# Side-chain substitutions in a nanobody against the B5 domain of phenylalanine–tRNA ligase

Target, the B5 domain of the *Thermotoga maritima* phenylalanine–tRNA ligase beta subunit: IEPKKVMLRKARIEKILGTKVEEPGDILRRLEFQVEDRGDSYEVLVPTFRPDVEREIDLIEEIGRIYGYEKVES

Starting nanobody: QVQLVESGGGLVQPGGSLRLSCAASGSLSRRNLVGWYRQAPGEQRESVASMNMFGFENYADSVKGRFTISRDNAKNTVALQMNSLKPEDTAVYYCHAIVIGYDDDEEYWGQGTQVTVSS

Structure prediction before any mutation:
């Protein structure tokens, strides 16, 4: 069984979360996603233990959840 | 289909306060971003405050500490409390919402409410 591949548009992250997120690819890597920077987008391989992550919006939700937690902790 | 209707604008003296309210008709769904923009004559429309689907607030530097966004999902409303108002806050204020889909987003705007801060 291969990991799902999901494309993640960089511009959509900021649009949906309402704020600029520094290094969103690194946030995903800490969650064990494989992330390759393709310029305007990331190519993301979803770990097989995350069947709940299927679409671009699911990745953006993961980024937003972690970013918001870290901002409050700072 | 969502309609946004603002209320609460008006004329206020410097240092005063106003509370803007935005009523949404229709479903914003679980995934949304809501907020307020403003536009002064001759200026570009600018974001003032927003609240994302996680409840995290973001503010323009010029209003931090003076403005507070809030929302009531049960009443389907968004509010902006504006304190310590300055003449430079004079603008038309617009309620804004993004309803987030899988690949597409739908943006909705209110018609705007005038806020004037003057002696």
């Amino acid at each position: 069984i291969e990991p799902k591949k999901v494309m993640l548009r960089k511009a959509r992250i900021e649009k949906i979360l309402g704020t600029k997120v520094e290094e969103p690819g690194d946030i995903l890597r800490r969650l064990e996603f494989q992330v390759e920077d393709r310029g305007d987008s990331y190519e993301v391989l979803v770990p097989t233990f995350r069947p709940d992550v299927e679409r671009e919006i699911d990745l953006i939700e993961e980024i937003g959840r972690i970013y918001g937690y870290e901002k409050v902790e700072s | 289909q969502v309609q946004l209707v603002e209320s609460g604008g008006g004329l206020v003296q410097p240092g005063g306060s106003l509370r803007l309210s935005c009523a949404a008709s229709g479903s914003l769904s679980r995934r949304n971003l809501v907020g307020w923009y403003r536009q002064a004559p001759g200026e570009q429309r600018e974001s003032v405050a927003s609240m994302n689907m996680f409840g995290f607030e973001n503010y323009a530097d010029s209003v931090k500490g003076r403005f507070t966004i809030s929302r009531d999902n049960a009443k389907n409303t968004v509010a902006l409390q504006m304190n310590s108002l300055k003449p430079e806050d004079t603008a038309v204020y617009y309620c804004h919402a993004i309803v987030i889909g899988y690949d597409d987003d739908e943006e909705y705007w209110g018609q705007g409410t005038q806020v004037t801060v003057s002696s």

The site was largely helical. One stretch of the target presented basic Arg9, Arg12 and Lys15, followed by Ile16, Leu17, Gly18 and Thr19. Another, from Arg55 to Gly68, included Ile57 and acidic Glu56, Asp58 and Glu61. All three complementarity-determining regions (CDRs) of the nanobody touched this surface.

Every structure and binding outcome here came from prediction, and none was measured. Numbering is sequential along each chain, not by an antibody scheme, and residues are the nanobody's unless assigned to the target.

## Glutamate in place of Leu33, tyrosine in place of Phe56, valine in place of Ile100

These three substitutions produced far weaker predicted binding than the starting design. Leu33 had rested against target Gly18, Phe56 against target Gly68, and Ile100 against target Ile16 and Ile57. The mutant could not be placed reliably. Burying a charge at position 33 may have been costly, but no substitution was tested alone.

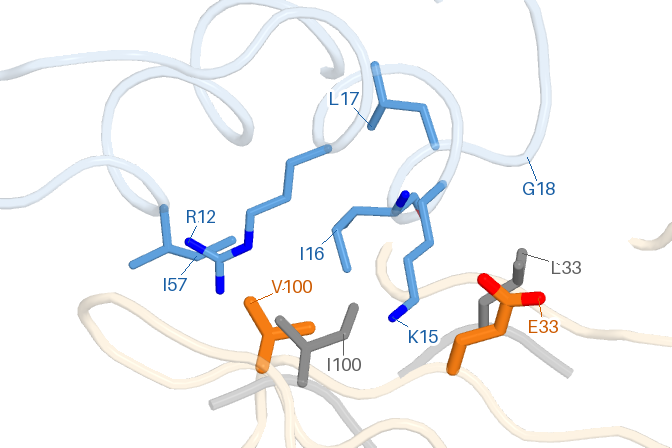
Valine in place of Ile100 and glutamate in place of Leu33 near target Ile16, Gly18 and Ile57, with old side chains gray, new ones orange and target residues blue. Here and below, any dashes link polar atoms that lie close in one sampled model; the text counts only contacts that most of the models share.

## Glutamine in place of both Phe54 and Ile98

With the two glutamines, modelled binding suffered severely. Phe54 in CDR2 had nestled among target Leu17, Glu61, Gly64 and Arg65, while Ile98 in CDR3 lay along target Lys15. No dependable complex emerged, possibly because polar amides replaced nonpolar packing surfaces.

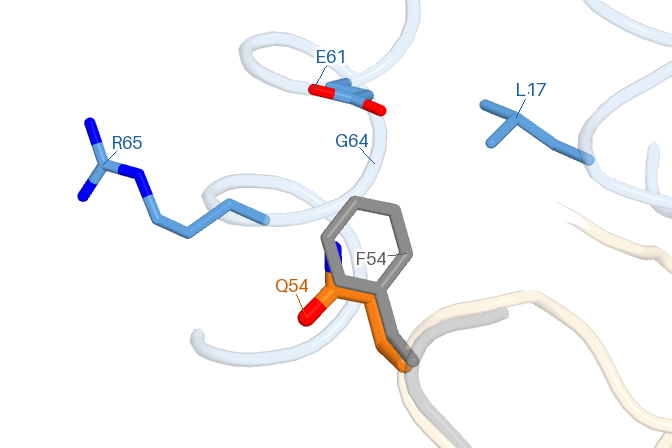
Glutamine in place of Phe54, with target Leu17, Glu61, Gly64 and Arg65.

## Serine in place of Gly101

Serine here was predicted to be about neutral. Like glycine, it hydrogen-bonded to target Arg12 through its backbone, an interaction that needs no particular side chain. It was not carried forward.

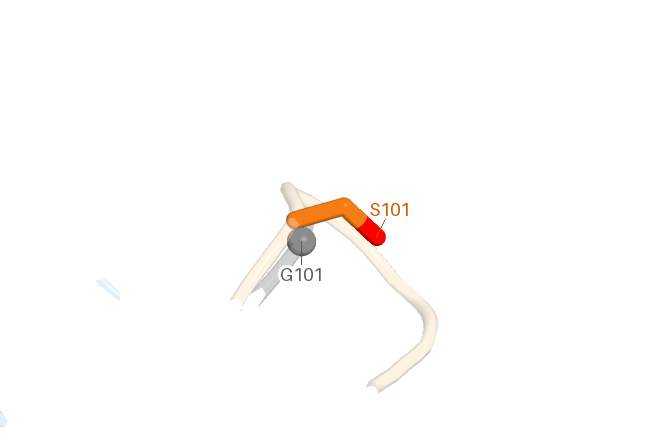
Serine in place of Gly101, with no target residue near enough to show.

## Tyrosine in place of Arg31

What tyrosine produced at this CDR1 position was weaker predicted binding. Arg31 had formed salt bridges with target Asp58 and Glu61 and leaned on target Ile57. The uncharged ring only grazed target Glu61, and new packing between Glu107 and target Lys15 apparently did not compensate.

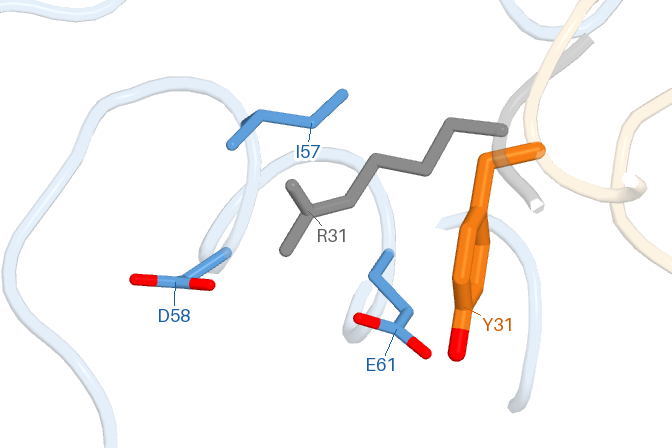
Tyrosine in place of Arg31, with target Ile57, Asp58 and Glu61.

## Glutamate in place of Asp103

With the longer acid, computed binding was essentially unaffected. The backbone hydrogen bond to target Arg9 persisted. A close approach to the like-charged target Glu56 disappeared without evident benefit, and aspartate was retained.

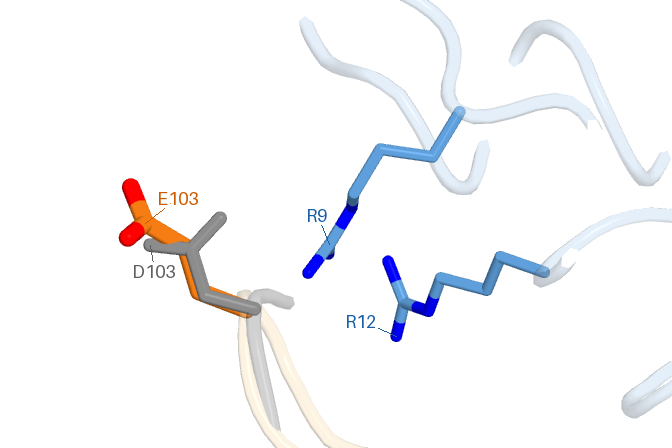
Glutamate in place of Asp103, with target Arg9 and Arg12.

## Isoleucine in place of Arg31, aspartate in place of Asn52, proline in place of Ile100

The prediction for this combination was unfavorable. It removed the charge behind the Arg31 salt bridges, altered the asparagine that hydrogen-bonded to the backbone of target Leu17, and constrained CDR3 with proline. Any of these could have mattered, and the mutant's position was uncertain.

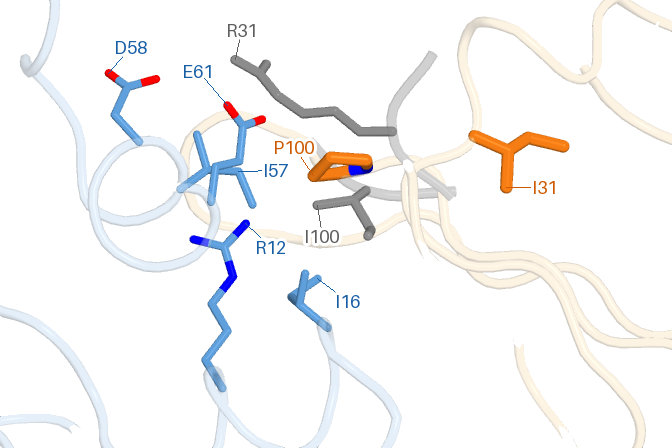
Proline in place of Ile100 and isoleucine in place of Arg31, with target Ile16, Ile57, Asp58 and Glu61.

## Aspartate in place of Phe54, asparagine in place of Ile100

This pair yielded much weaker modelled binding. Two hydrophobic contact residues became polar, and no reliable arrangement was found. In the original geometry, Asp54 would have faced target Glu61, a plausible source of repulsion.

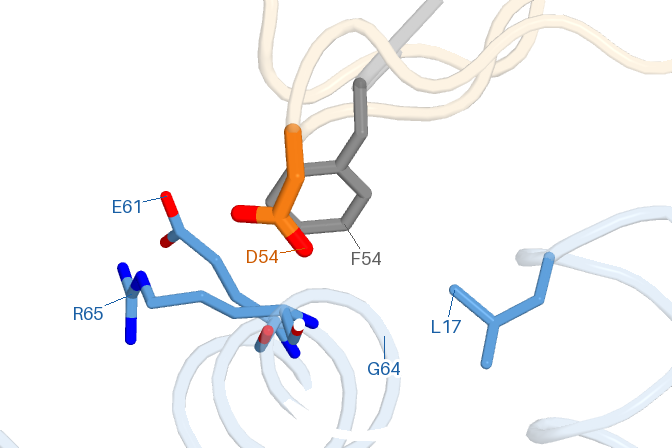
Aspartate in place of Phe54, with target Leu17, Glu61, Gly64 and Arg65.

## Glutamate in place of Ile98, valine in place of Ile100, tyrosine in place of Asp105

With these CDR3 substitutions, predicted binding improved, and the mutant replaced the starting design as the best design so far. Glu98 took over the salt bridges that Asp105 had made with target Arg12 and Lys15. Tyr105 lay against target Arg12, Ile16 and Glu56 and hydrogen-bonded to the last, while Val100 kept contact with target Ile57 but not Ile16.

Elsewhere, Asp104 gained a salt bridge with target Arg9, and Arg31 came near the like-charged target Arg55. Gly101 and Tyr102 lost their backbone hydrogen bonds to target Arg12, and Tyr102 left target Arg55. The gain could not be assigned to one substitution.

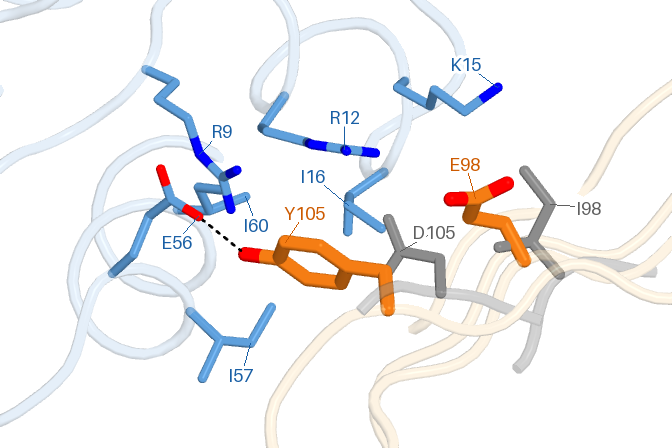
Tyrosine in place of Asp105 and glutamate in place of Ile98, with target Arg12, Lys15, Ile16 and Glu56.

## Glycine in place of Arg31

Relative to the new best design, glycine was computed to be highly unfavorable. It made no lasting contact, forfeiting the salt bridges to target Asp58 and Glu61 and the packing against target Ile57. Leu33 and Tyr105 also lost packing, suggesting that arginine helped seat the wider interface.

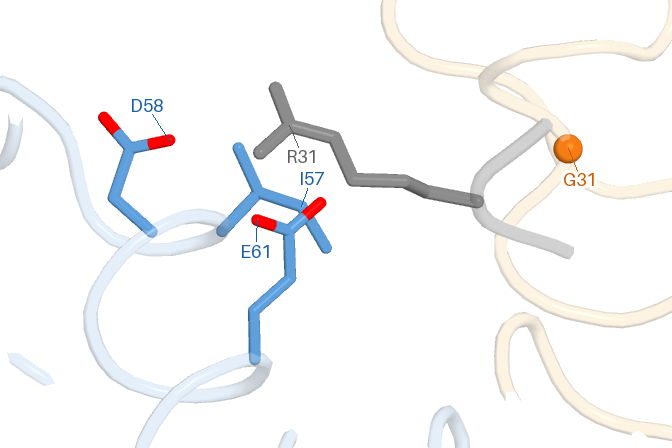
Glycine in place of Arg31, with target Ile57, Asp58 and Glu61.

## Phenylalanine in place of Leu33

What phenylalanine produced was far weaker predicted binding. Leucine had sat against target Gly18, where there may be too little room for an aromatic ring, although no trustworthy complex was available to show this.

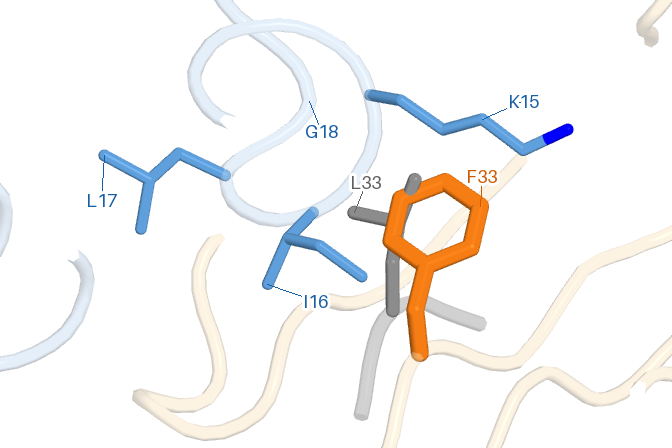
Phenylalanine in place of Leu33, with target Lys15 through Gly18.

## Methionine in place of Asn52, lysine in place of Gly101

In this double mutant, expected binding suffered greatly. Methionine's side chain could not reproduce the hydrogen bond from Asn52 to the backbone of target Leu17, and lysine added positive charge where Gly101 had brushed target Arg55. Either could have contributed, and the mutant's placement was unresolved.

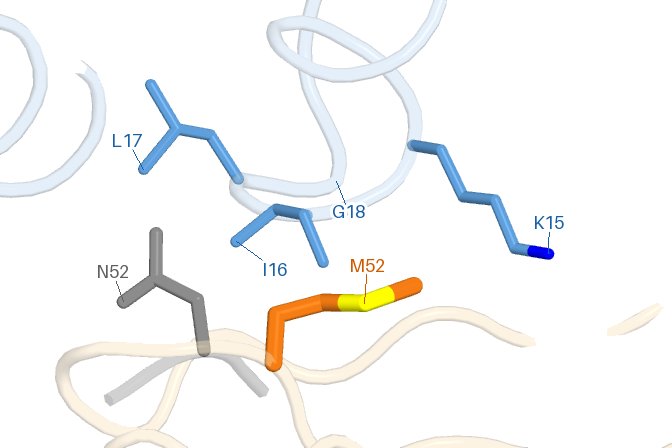
Methionine in place of Asn52, with target Lys15 through Gly18.

## Arginine in place of Phe54

Arginine was predicted to be strongly unfavorable. Although it might have paired with target Glu61, no convincing complex formed. Loss of the phenyl ring's fit between target Leu17 and Arg65 was a likely cause.

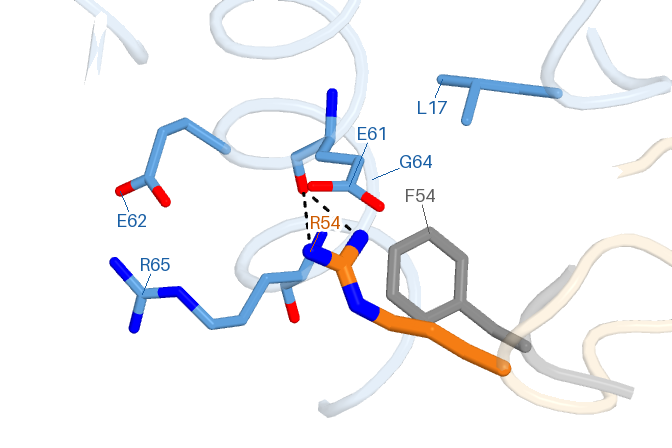
Arginine in place of Phe54, with target Leu17, Glu61, Gly64 and Arg65.

## Asparagine in place of Ser50, lysine in place of Phe54

Together these substitutions gave much weaker computed binding. Ser50 had only skimmed target Gly18, and the new contacts could not be established. The preceding mutant suggested that losing Phe54 could suffice, though a cost from Asn50 was not excluded.

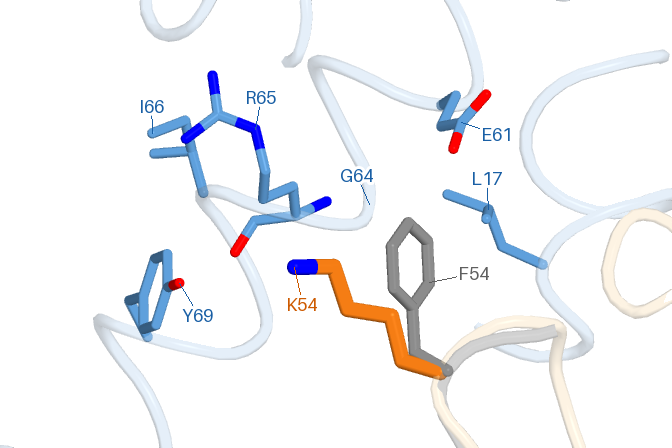
Lysine in place of Phe54, overlaid on the earlier design's pose, with target Leu17, Glu61, Gly64 and Arg65.

## Valine in place of Leu33

With valine, modelled binding suffered. The shorter side chain touched target Ile16 instead of Gly18, and new hydrogen bonds from Tyr37 to target Lys15 and from the Tyr102 backbone to target Arg55 did not offset the change. Since both larger and smaller residues fared worse, leucine appeared well matched to the space.

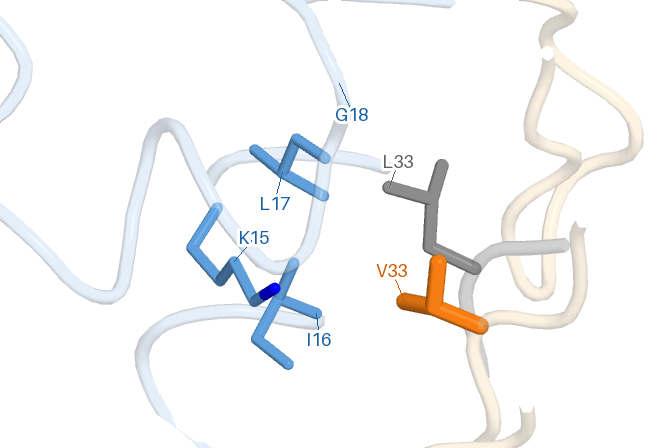
Valine in place of Leu33, with target Lys15 through Gly18.

## Methionine in place of Phe56, phenylalanine in place of Asn58

This CDR2 pair was favorable in prediction, and the mutant became the best design so far. Met56 kept the contact with target Gly68 and reached target Tyr67. Phe58 exchanged a hydrogen bond to the backbone of target Gly18 for packing across target Gly18 and Thr19, while Leu33 gained contact with target Ile16. Broader nonpolar contact probably helped, but the two contributions were not separated.

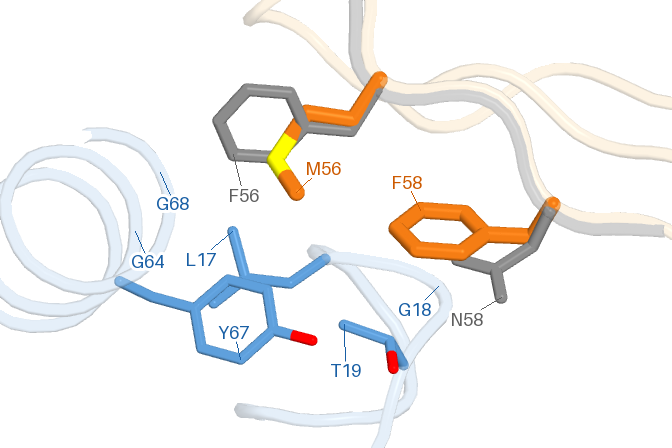
Phenylalanine in place of Asn58 and methionine in place of Phe56, with target Gly18, Thr19, Tyr67 and Gly68.

## Leucine in place of both Arg30 and Phe54, histidine in place of Tyr105

What these substitutions produced was far weaker expected binding. They removed the charge that paired Arg30 with target Glu61, the aromatic ring at position 54, and the tyrosine that hydrogen-bonded to target Glu56. The mutant had no well-defined orientation, and the loss could not be apportioned.

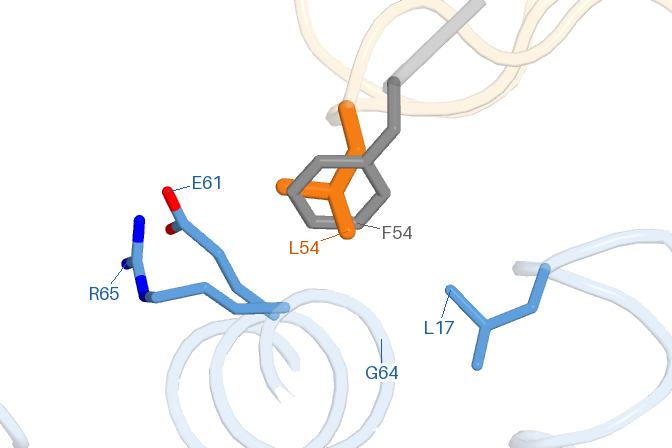
Leucine in place of Phe54, with target Leu17, Glu61, Gly64 and Arg65.

## Threonine in place of Phe54

With threonine, predicted binding fell sharply. The small side chain retained contact with target Gly64 but no longer reached target Leu17, Glu61 or Arg65. Met53 gained packing against target Ile57, and Glu107 lost its salt bridge with target Lys15. Because threonine is uncharged, the result pointed to lost packing as the problem shared by replacements of Phe54.

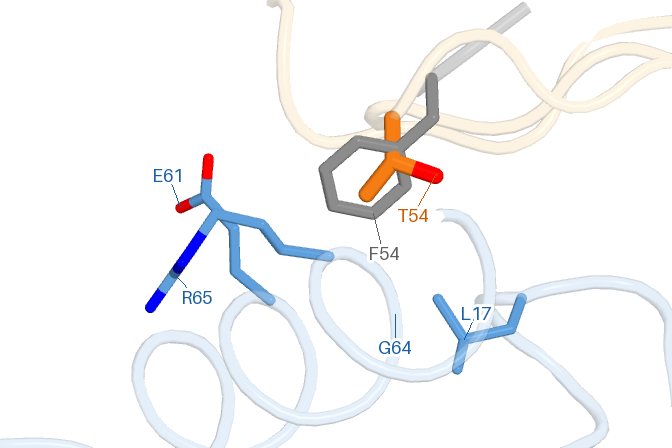
Threonine in place of Phe54, with target Leu17, Glu61, Gly64 and Arg65.

## Lysine in place of Arg31

Lysine was modelled as unfavorable. It preserved the salt bridges with target Asp58 and Glu61 and the packing against target Ile57, and it avoided target Arg55, so the contacts did not explain the decline. Arginine's flat guanidinium group may offer better hydrogen-bond geometry.

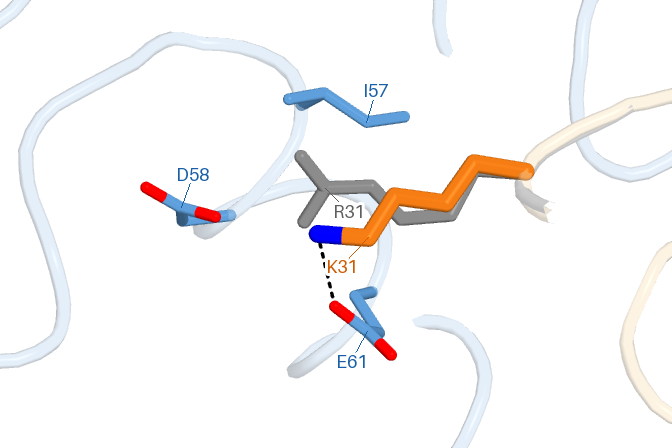
Lysine in place of Arg31, with target Ile57, Asp58 and Glu61.

## Isoleucine in place of Glu98

Restoring isoleucine produced tighter predicted binding, and the substitution was kept. Ile98 gave up the salt bridges with target Arg12 and Lys15 but still lay against target Lys15 and Ile16. Asp104 now paired with target Arg12 and Tyr105 reached target Ile57, while Leu33 lost contact with target Ile16.

Position 98 may be too sheltered for salt bridges to repay the cost of stripping water from an acid. The result also suggested that the earlier CDR3 gain had come from Val100, Tyr105 or both.

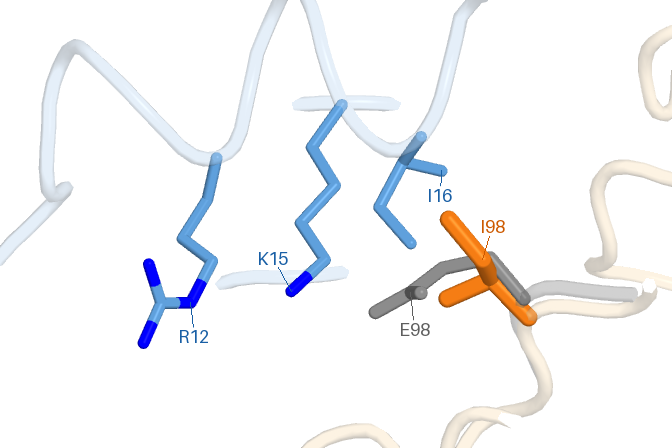
Isoleucine in place of Glu98, with target Arg12, Lys15 and Ile16.

## The resulting design and the target's preferences

The best design overall carried methionine in place of Phe56, phenylalanine in place of Asn58, valine in place of Ile100 and tyrosine in place of Asp105. It was predicted to bind far better than the starting nanobody, with a confidently modelled interface.

Final sequence: QVQLVESGGGLVQPGGSLRLSCAASGSLSRRNLVGWYRQAPGEQRESVASMNMFGMEFYADSVKGRFTISRDNAKNTVALQMNSLKPEDTAVYYCHAIVVGYDDYEEYWGQGTQVTVSS

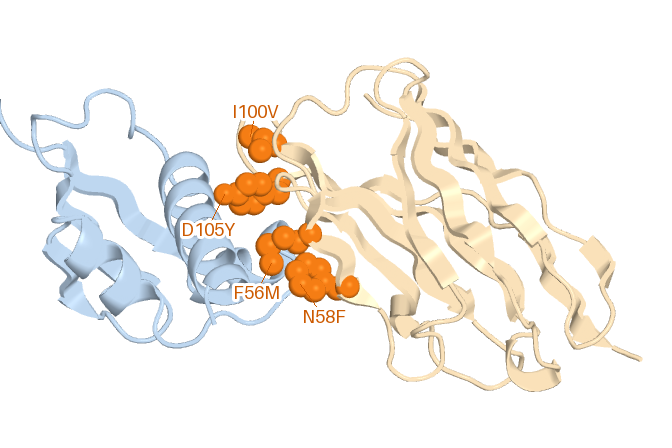
The final complex, with the target pale blue, the nanobody pale orange and side chains that differ from the start as orange spheres.

The predictions favored an interface built on Phe54, set among target Leu17, Glu61, Gly64 and Arg65, and on Arg31, paired with target Asp58 and Glu61. Leucine suited position 33 beside target Gly18, and hydrophobic isoleucine was preferred to glutamate at position 98. Arg30 and Asn52 kept their polar contacts, although neither was tested alone. Gains came with methionine and phenylalanine together at positions 56 and 58, and with valine and tyrosine together at 100 and 105, leaving Asp104 to meet target Arg9 and Arg12.

The predictions argued against small, polar or charged residues at position 54, against replacing Arg31 even with lysine, and against enlarging or shortening Leu33. Overall, they favored keeping these anchors and extending nonpolar and aromatic packing around them.